The binder, an antibody Fv, covered a patch on a DUF433 domain-containing protein from Chloroflexota where one helix ends, a short loop turns and the next helix begins with acidic residues. Nothing described here was made or assayed, so all structures and effects on binding are predictions.

Target: MTIERTTHPYIIRNTAIYAGEPIIEGTRTTVRHVILLFQSGQDPEEIADSQHLSLAQVYDAISYFYDHEEEIRHYISHGE

Starting design: VH: EVQLVESGGGLVQPGGSLRLSCAASGYLSDDFFLHWVRQAPGKGLEWVGMIYWKYLFPRFNPNFKDRFTISADTSKNTAYLQMNSLRAEDTAVYYCATSTTTKNAMDYWGQGTLVTVSS VL: DIQMTQSPSSLSASVGDRVTITCKSSQSIYSIFRKRNKLAWYQQKPGKAPKLLIYWASTLQSGVPSRFSGSGSGTDFTLTISSLQPEDFATYYCQQSYGSSWTFGQGTKVEIK

Modelled complex:
């Protein structure tokens, strides 16, 4: 397995988890999943509450999305 | 001012499918949600789900798992409720309604369309 | 899912009476981000769509008479009609919008004597 850190302090890739899709470190929660919840209209505090994440983790995932929109939109379009 | 008109209701047999439409007149901005809410005869209100106009991504009441989908066509200013594997207990008036990200409450409602699931 | 429980399920009152309906959520619906309770009240008359009365627990919707008011916080909420009018005969629903699923209370039927 290979762990790849990103420029976002809470976001990593692990080749053993979802084939290296960006996740929140220490979890199996993808940036894609956080963005889908955000795009369904949930406020960040509600996402944090329901996903058992800190606000910092949720906002970092949202920030990662805006730095990497094409990548995450690809996962949204082709994910299960 | 937003006006909503539901259509597509009618009589359908158990196991059948039906697609409801909610046509909005007036401009729906990026901050709008379009909801489906149903009410069985003599019963209370039940939230079915919604679609966020900005991203066109829906949320559902889990009680409708895999049977109902919500979509929209922004060029027609219209949302849809696709209902599959219909059961007698799905008999209800189906309303569409809108809310905003700043109120989080449904301030505009359509008149409803009746769906009857019966042999 | 956040469950919403209304009390009473029905009541009967005279024109001019003060009417109180309560709504309890199974968990807090207070949004720290928005500094608001995500609770709404609706009125529904027979054969008609629901009408929004109050949002954010206590904010009166435009065009709604001032005899309607909302209060409460966290899990306990109240709709008050200060002086019941004949046109207030209806069923009233509370509804939370904090959770990923929006849920309604079971309704309170208000009958005019």
């Amino acid at each position: 397995m290979t762990i790849e850190r990103t420029t976002h302090p809470y976001i990593i890739r692990n080749t053993a988890i979802y084939a290296g899709e960006p996740i929140i470190e220490g979890t199996r929660t993808t940036v894609r999943h956080v963005i889908l919840l955000f795009q369904s209209g949930q406020d960040p505090e509600e996402i944090a509450d329901s996903q058992h994440l800190s606000l910092a983790q949720v906002y970092d995932a949202i920030s990662y999305f805006y730095d990497h929109e094409e990548e995450i939109r690809h996962y949204i379009s082709h994910g299960e | 001012e937003v006006q909503l008109v539901e259509s597509g209701g009618g009589l359908v047999q158990p196991g059948g499918s039906l697609r409801l439409s909610c046509a909005a007149s007036g401009y729906l901005s990026d901050d709008f949600f379009l909801h489906w809410v149903r009410q069985a005869p003599g019963k209370g209100l039940e939230w079915v789900g919604m679609i966020y106009w900005k991203y066109l991504f829906p949320r559902f009441n889990p009680n409708f798992k895999d049977r109902f989908t919500i979509s929209a066509d922004t060029s027609k200013n219209t949302a849809y409720l696709q209902m599959n594997s219909l059961r007698a207990e799905d008999t209800a008036v189906y309303y569409c309604a809108t809310s905003t990200t700043t109120k989080n409450a449904m301030d505009y409602w359509g008149q409803g369309t009746l769906v009857t699931v019966s042999s | 899912d956040i469950q919403m429980t209304q009390s009473p399920s029905s009541l009967s009152a005279s024109v001019g009476d003060r009417v109180t309906i309560t709504c309890k959520s199974s968990q807090s619906i207070y949004s720290i981000f928005r500094k608001r309770n995500k609770l709404a009240w609706y009125q529904q008359k027979p054969g008609k769509a629901p009408k929004l009365l109050i949002y954010w627990a206590s904010t009166l919707q435009s065009g709604v008479p001032s005899r309607f008011s909302g209060s409460g916080s966290g899990t306990d909420f109240t709709l008050t009609i200060s002086s019941l009018q004949p046109e207030d005969f209806a069923t009233y629903y509370c509804q939370q919008s904090y959770g990923s699923s929006w849920t309604f209370g079971q309704g309170t039927k208000v009958e005019i004597k």

Heavy- and light-chain residues carry the prefixes H: and L: and are numbered sequentially along each chain; target residues have no prefix. Initially, the heavy chain lay against Leu36, Gln39, Ser40 and Gly41, while the light chain faced Asp43, Glu45, Glu46 and Asp49. Each mutant was built on, and compared with, the best design so far, called the working design.

Threonine in place of H:Tyr55, serine in place of H:Arg59 and tyrosine in place of L:Arg34 were together expected to hurt. The original residues had, respectively, packed against Gln39, hydrogen-bonded to Ser40 and formed a salt bridge with Asp43. The mutant could not be placed reliably, and no single loss could be blamed.

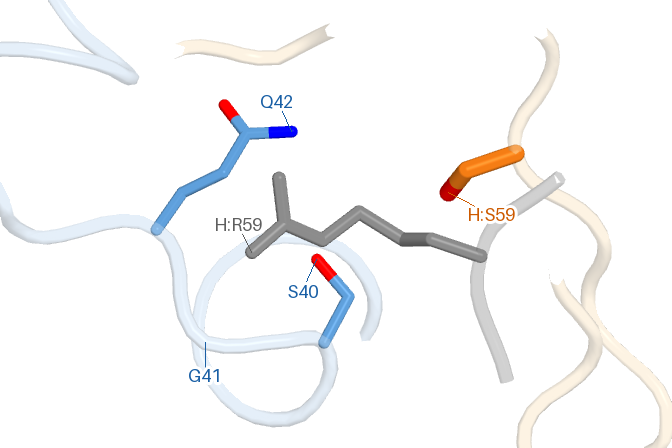
Serine in place of H:Arg59 near Ser40, Gly41 and Gln42, with the old side chain gray, the new one orange and target residues blue. The close-ups each come from a single predicted structure, whose polar contacts are dashed; the text counts only contacts that most of the models share.

Leucine in place of L:Ile32 made no appreciable difference to the score. The hydrogen bond to Glu45 persisted, as might be expected of one made by the binder's backbone. The starting design was retained.

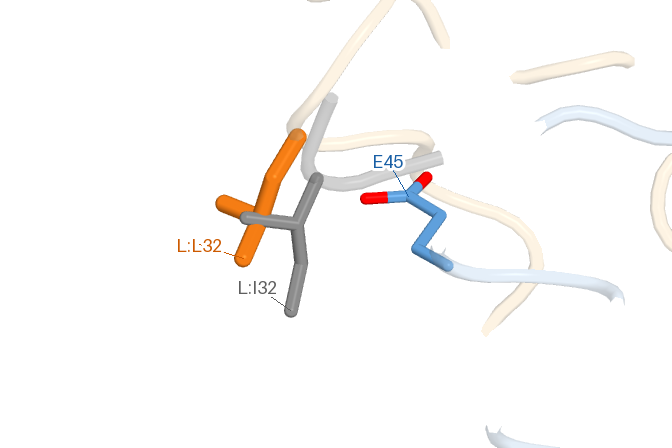
Leucine in place of L:Ile32, beside Glu45.

A mutant with glycine in place of H:Asp107, leucine in place of L:Ile32 and tyrosine in place of L:Phe33 was likewise predicted to be neutral and was not kept. H:107 had no stable target contact either way. The tyrosine packed against Asp43 but no longer Glu45, while both light-chain positions kept their backbone hydrogen bonds to Glu45.

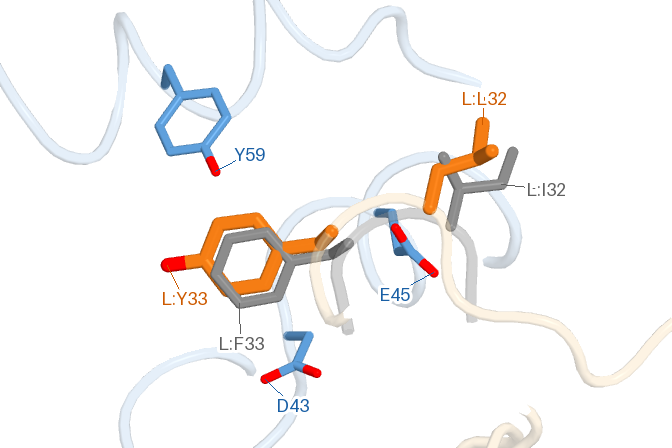
Tyrosine in place of L:Phe33 and leucine in place of L:Ile32, with Asp43 and Glu45.

Lysine in place of H:Tyr52, leucine in place of H:Phe57 and asparagine in place of H:Arg59 left the score about level, and the working design stood. The lysine kept Ser40 but lost Gly41, the leucine added Gln39 to its contacts with Leu36 and Ser40, and the asparagine retained only the hydrogen bond to the Ser40 backbone. New contacts, L:Gly99 with Glu46 and L:Ser100 with Gln42, may have offset the losses.

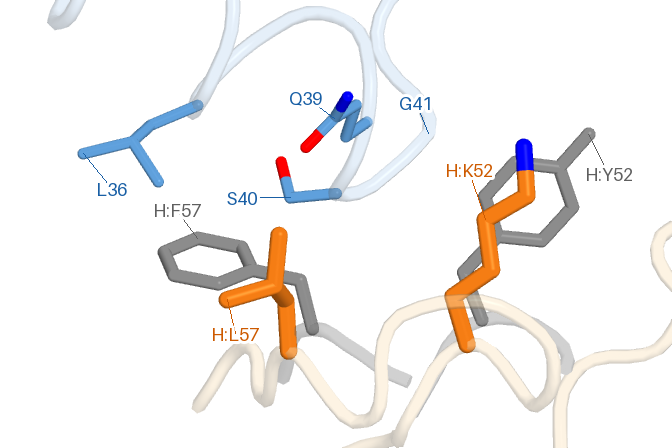
Leucine in place of H:Phe57 and lysine in place of H:Tyr52, with Leu36, Gln39, Ser40 and Gly41.

Combining phenylalanine in place of H:Arg59, tyrosine in place of L:Ser97 and leucine in place of L:Tyr98 gave a mutant inferior by the score. No dependable pose emerged. L:Ser97 had only grazed Glu46, but the other two replacements removed side chains that had hydrogen-bonded to Ser40 and Asp49, which may have contributed.

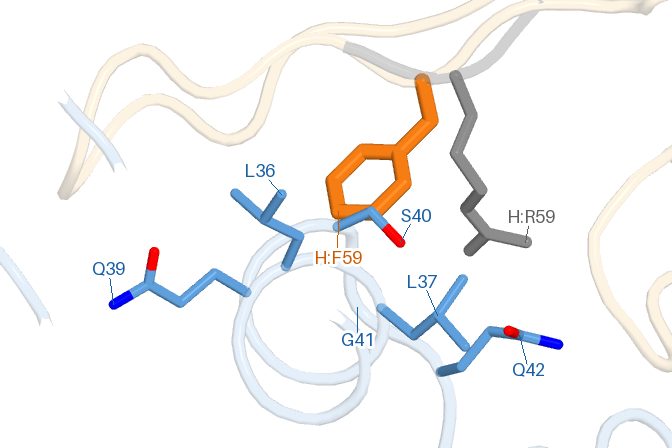
Phenylalanine in place of H:Arg59, overlaid on the earlier pose near Ser40 and Gln42.

Leucine in place of H:Asn104, in CDR-H3, was expected to help and entered the working design. The asparagine had made no lasting contact and the leucine merely brushed Gly41, so direct contact hardly explained the gain. The interface shifted, however: H:Phe33 moved from Gly41 to Ser40, H:Tyr52 from Gly41 to Gln39, and H:Tyr55 reached Leu36, while H:Phe57 left Ser40. The benefit may have come from this reseating along the helix.

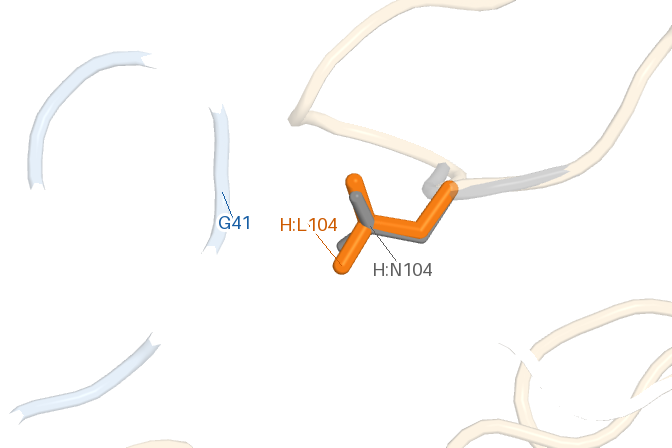
Leucine in place of H:Asn104 near Gly41, with the old binder overlaid on the new pose.

With leucine in place of H:Phe57, this time alone, predicted binding suffered. The ring had come to rest against His33, Leu36 and Leu37, and the mutant had no convincing pose. Leucine had been tolerated earlier, with other mutations and a different seating, but perhaps could not fill this broader patch.

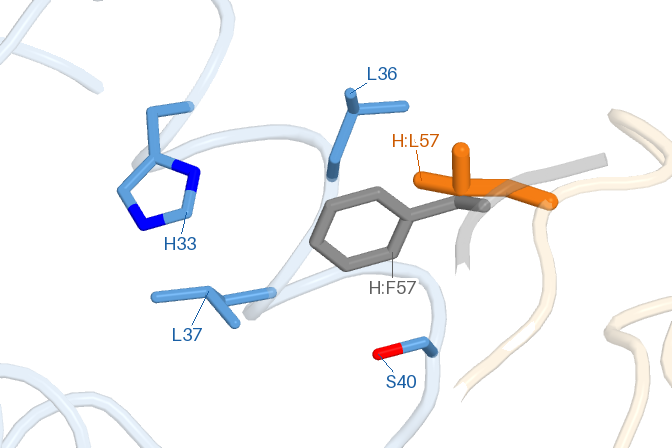
Leucine in place of H:Phe57, with His33, Leu36 and Leu37.

Glutamate in place of L:Phe33 was expected to hurt greatly. The phenylalanine had packed against Phe38, Asp43 and Pro44, with its backbone bonded to Glu45. Exchanging that ring for a negative charge beside two acidic residues probably explained why the mutant could not be positioned with confidence.

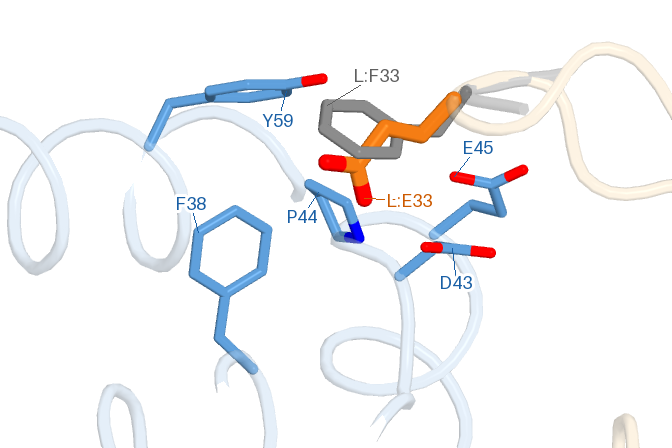
Glutamate in place of L:Phe33, overlaid on the earlier pose with Phe38, Asp43, Pro44 and Glu45.

Arginine in place of L:Ser31 was far inferior by the score. The serine had by then been hydrogen-bonded to Asp43, and the mutant's pose was uncertain. Although a positive charge might seem suited to this acidic surface, the long side chain may not have fitted where a small hydroxyl had.

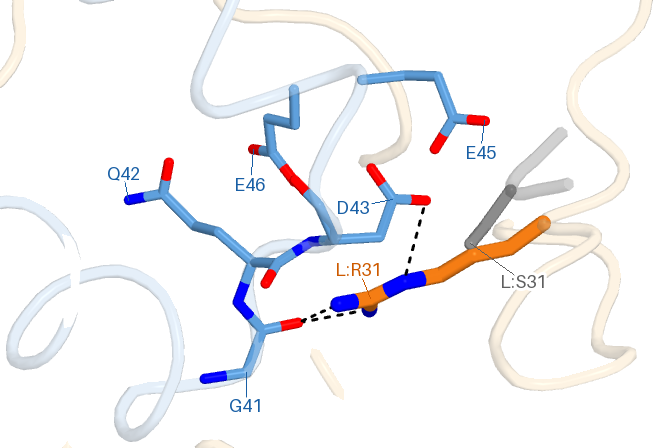
Arginine in place of L:Ser31, near Asp43, Glu45 and Glu46.

Glutamine in place of H:Arg59, aspartate in place of L:Phe33 and tyrosine in place of L:Arg34 were jointly expected to hurt severely. No reliable pose was found. The original residues had supplied packing against Gln42, the aromatic contact with Phe38 and Pro44, and a salt bridge to Asp43. Charge repulsion was again plausible, though the mutations were not separated.

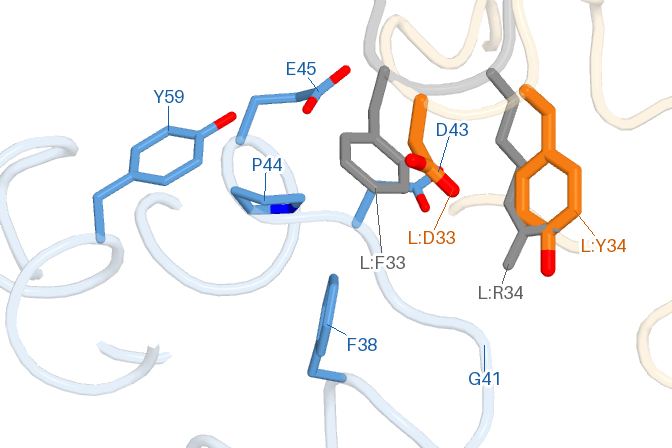
Aspartate in place of L:Phe33 and tyrosine in place of L:Arg34, overlaid on the earlier pose with Phe38, Asp43 and Pro44.

Glutamine in place of H:Thr101 proved far superior by the score and was carried forward. Threonine had scarcely reached Gln39, whereas the longer amide hydrogen-bonded to its backbone, probably at a carbonyl left exposed at the helix end. H:Met50 and H:Phe57 also gained packing against Ser40, and H:Tyr52 took over from H:Tyr55 in hydrogen-bonding to Gln39.

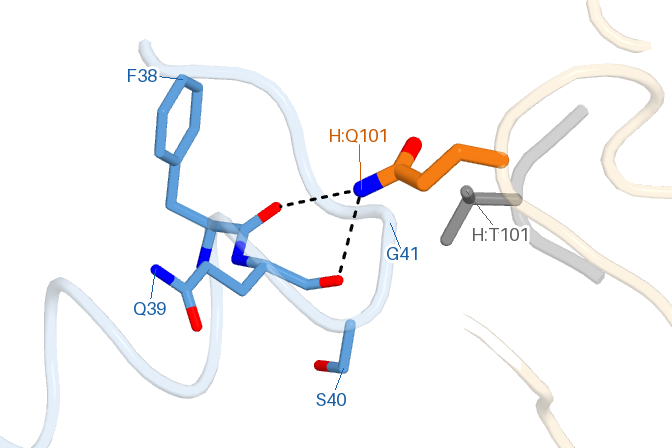
Glutamine in place of H:Thr101, with Gln39 and Ser40.

Tyrosine in place of H:Phe57 was expected to hurt considerably. The ring stayed against Leu36, Leu37 and Ser40 but lost His33, and the Gln39 hydrogen bond passed back from H:Tyr52 to H:Tyr55. The added hydroxyl may have fitted poorly, although these modest changes did not fully explain so large a drop.

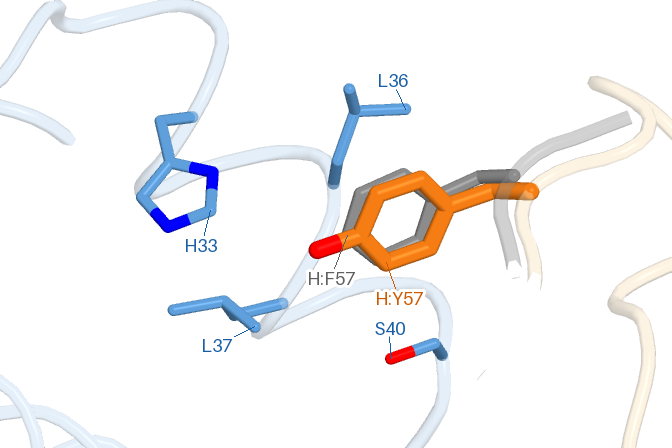
Tyrosine in place of H:Phe57, with His33, Leu36, Leu37 and Ser40.

Tyrosine in place of L:Phe33, on its own, had little predicted effect and was not adopted. Packing against Phe38, Asp43 and Pro44 and the backbone bond to Glu45 all survived, suggesting that this site accepted either ring.

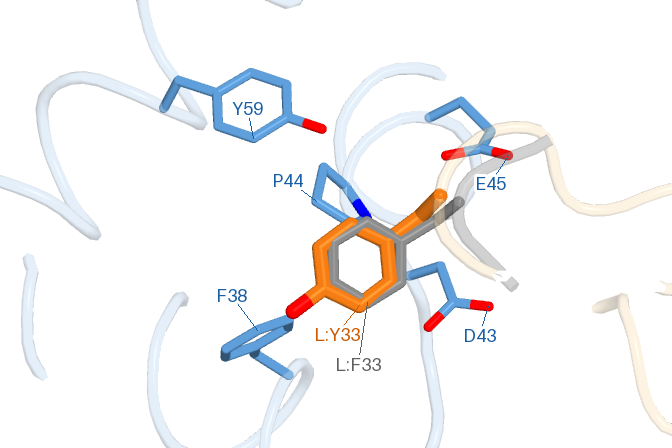
Tyrosine in place of L:Phe33, with Phe38, Asp43, Pro44 and Glu45.

Asparagine in place of H:Phe33, tryptophan in place of H:Tyr55 and tyrosine in place of L:Phe33 were together expected to help, and all three joined the working design. The asparagine traded packing against Ser40 for a hydrogen bond to its backbone. The tryptophan kept the contacts with Leu36 and Ile76 and hydrogen-bonded to Gln39, as H:Tyr52 ceased to do. H:Arg59 gained a hydrogen bond to Gln42, while H:Met50 and H:Phe57 left Ser40. Since the light-chain tyrosine had been neutral alone and changed no contacts, the gain probably came from one or both heavy-chain mutations.

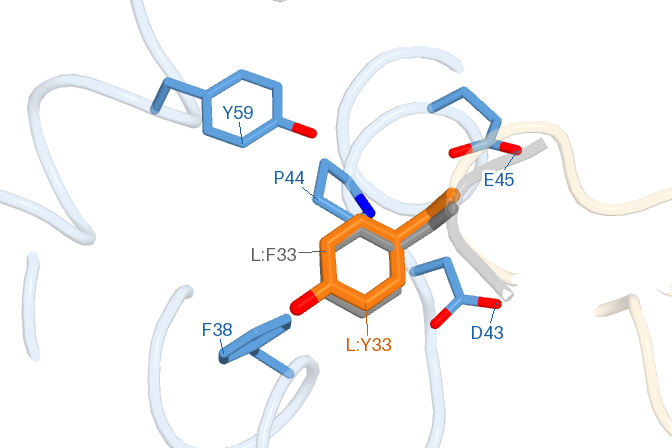
Tyrosine in place of L:Phe33 in this mutant, with Phe38, Asp43, Pro44 and Glu45.

Threonine in place of H:Arg59, leucine in place of L:Tyr33 and asparagine in place of L:Arg34 yielded a design inferior by the score. The threonine lost the hydrogen bonds to Ser40 and Gln42, the leucine retained only packing against Asp43, and the asparagine gave up the salt bridge. New contacts, L:Ile32 with Glu45 and L:Gly99 with Glu46, apparently did not compensate.

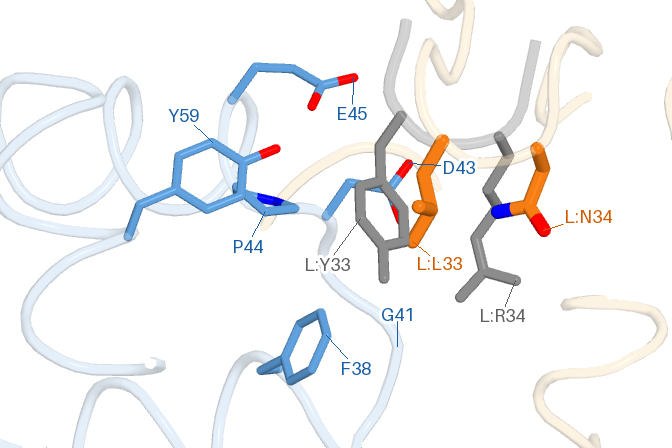
Leucine in place of L:Tyr33 and asparagine in place of L:Arg34, with Phe38, Asp43, Pro44 and Glu45.

The best design therefore carried H:Asn33, H:Trp55, H:Gln101, H:Leu104 and L:Tyr33. It was far superior to the start by the score, and its interface was modelled with confidence.

Final design: VH: EVQLVESGGGLVQPGGSLRLSCAASGYLSDDFNLHWVRQAPGKGLEWVGMIYWKWLFPRFNPNFKDRFTISADTSKNTAYLQMNSLRAEDTAVYYCATSTQTKLAMDYWGQGTLVTVSS VL: DIQMTQSPSSLSASVGDRVTITCKSSQSIYSIYRKRNKLAWYQQKPGKAPKLLIYWASTLQSGVPSRFSGSGSGTDFTLTISSLQPEDFATYYCQQSYGSSWTFGQGTKVEIK

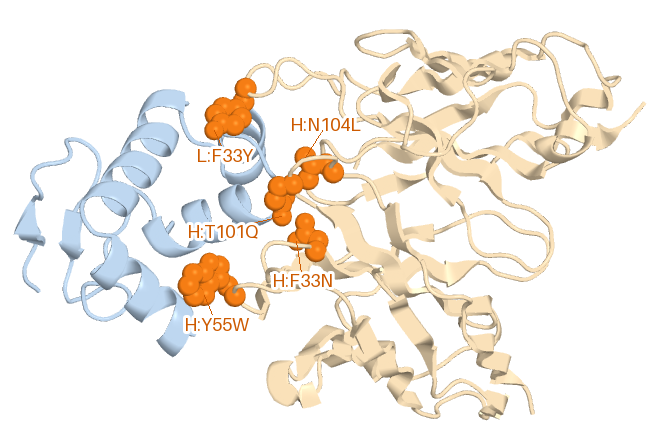
The final complex, with the target pale blue, the binder pale orange and side chains that differ from the start as orange spheres.

On the heavy chain, the predictions favored hydrogen bonds to the target's backbone at Gln39 and Ser40, made by H:Gln101, H:Asn33 and H:Arg59, with the glutamine best supported. They also favored leucine at H:104 and aromatic cover for the helix: phenylalanine at H:57 against His33, Leu36 and Leu37, and a large ring at H:55 against Leu36 and Ile76. On the light chain, they favored phenylalanine or tyrosine at L:33 against Phe38 and Pro44, and the small serine at L:31. L:Arg34 and L:Lys38 complemented Asp43 and Glu46, although neither was varied alone, nor was H:Arg59. The predictions argued against an acidic residue at L:33, arginine at L:31, and tyrosine or leucine at H:57 once that position rested against His33 and Leu37.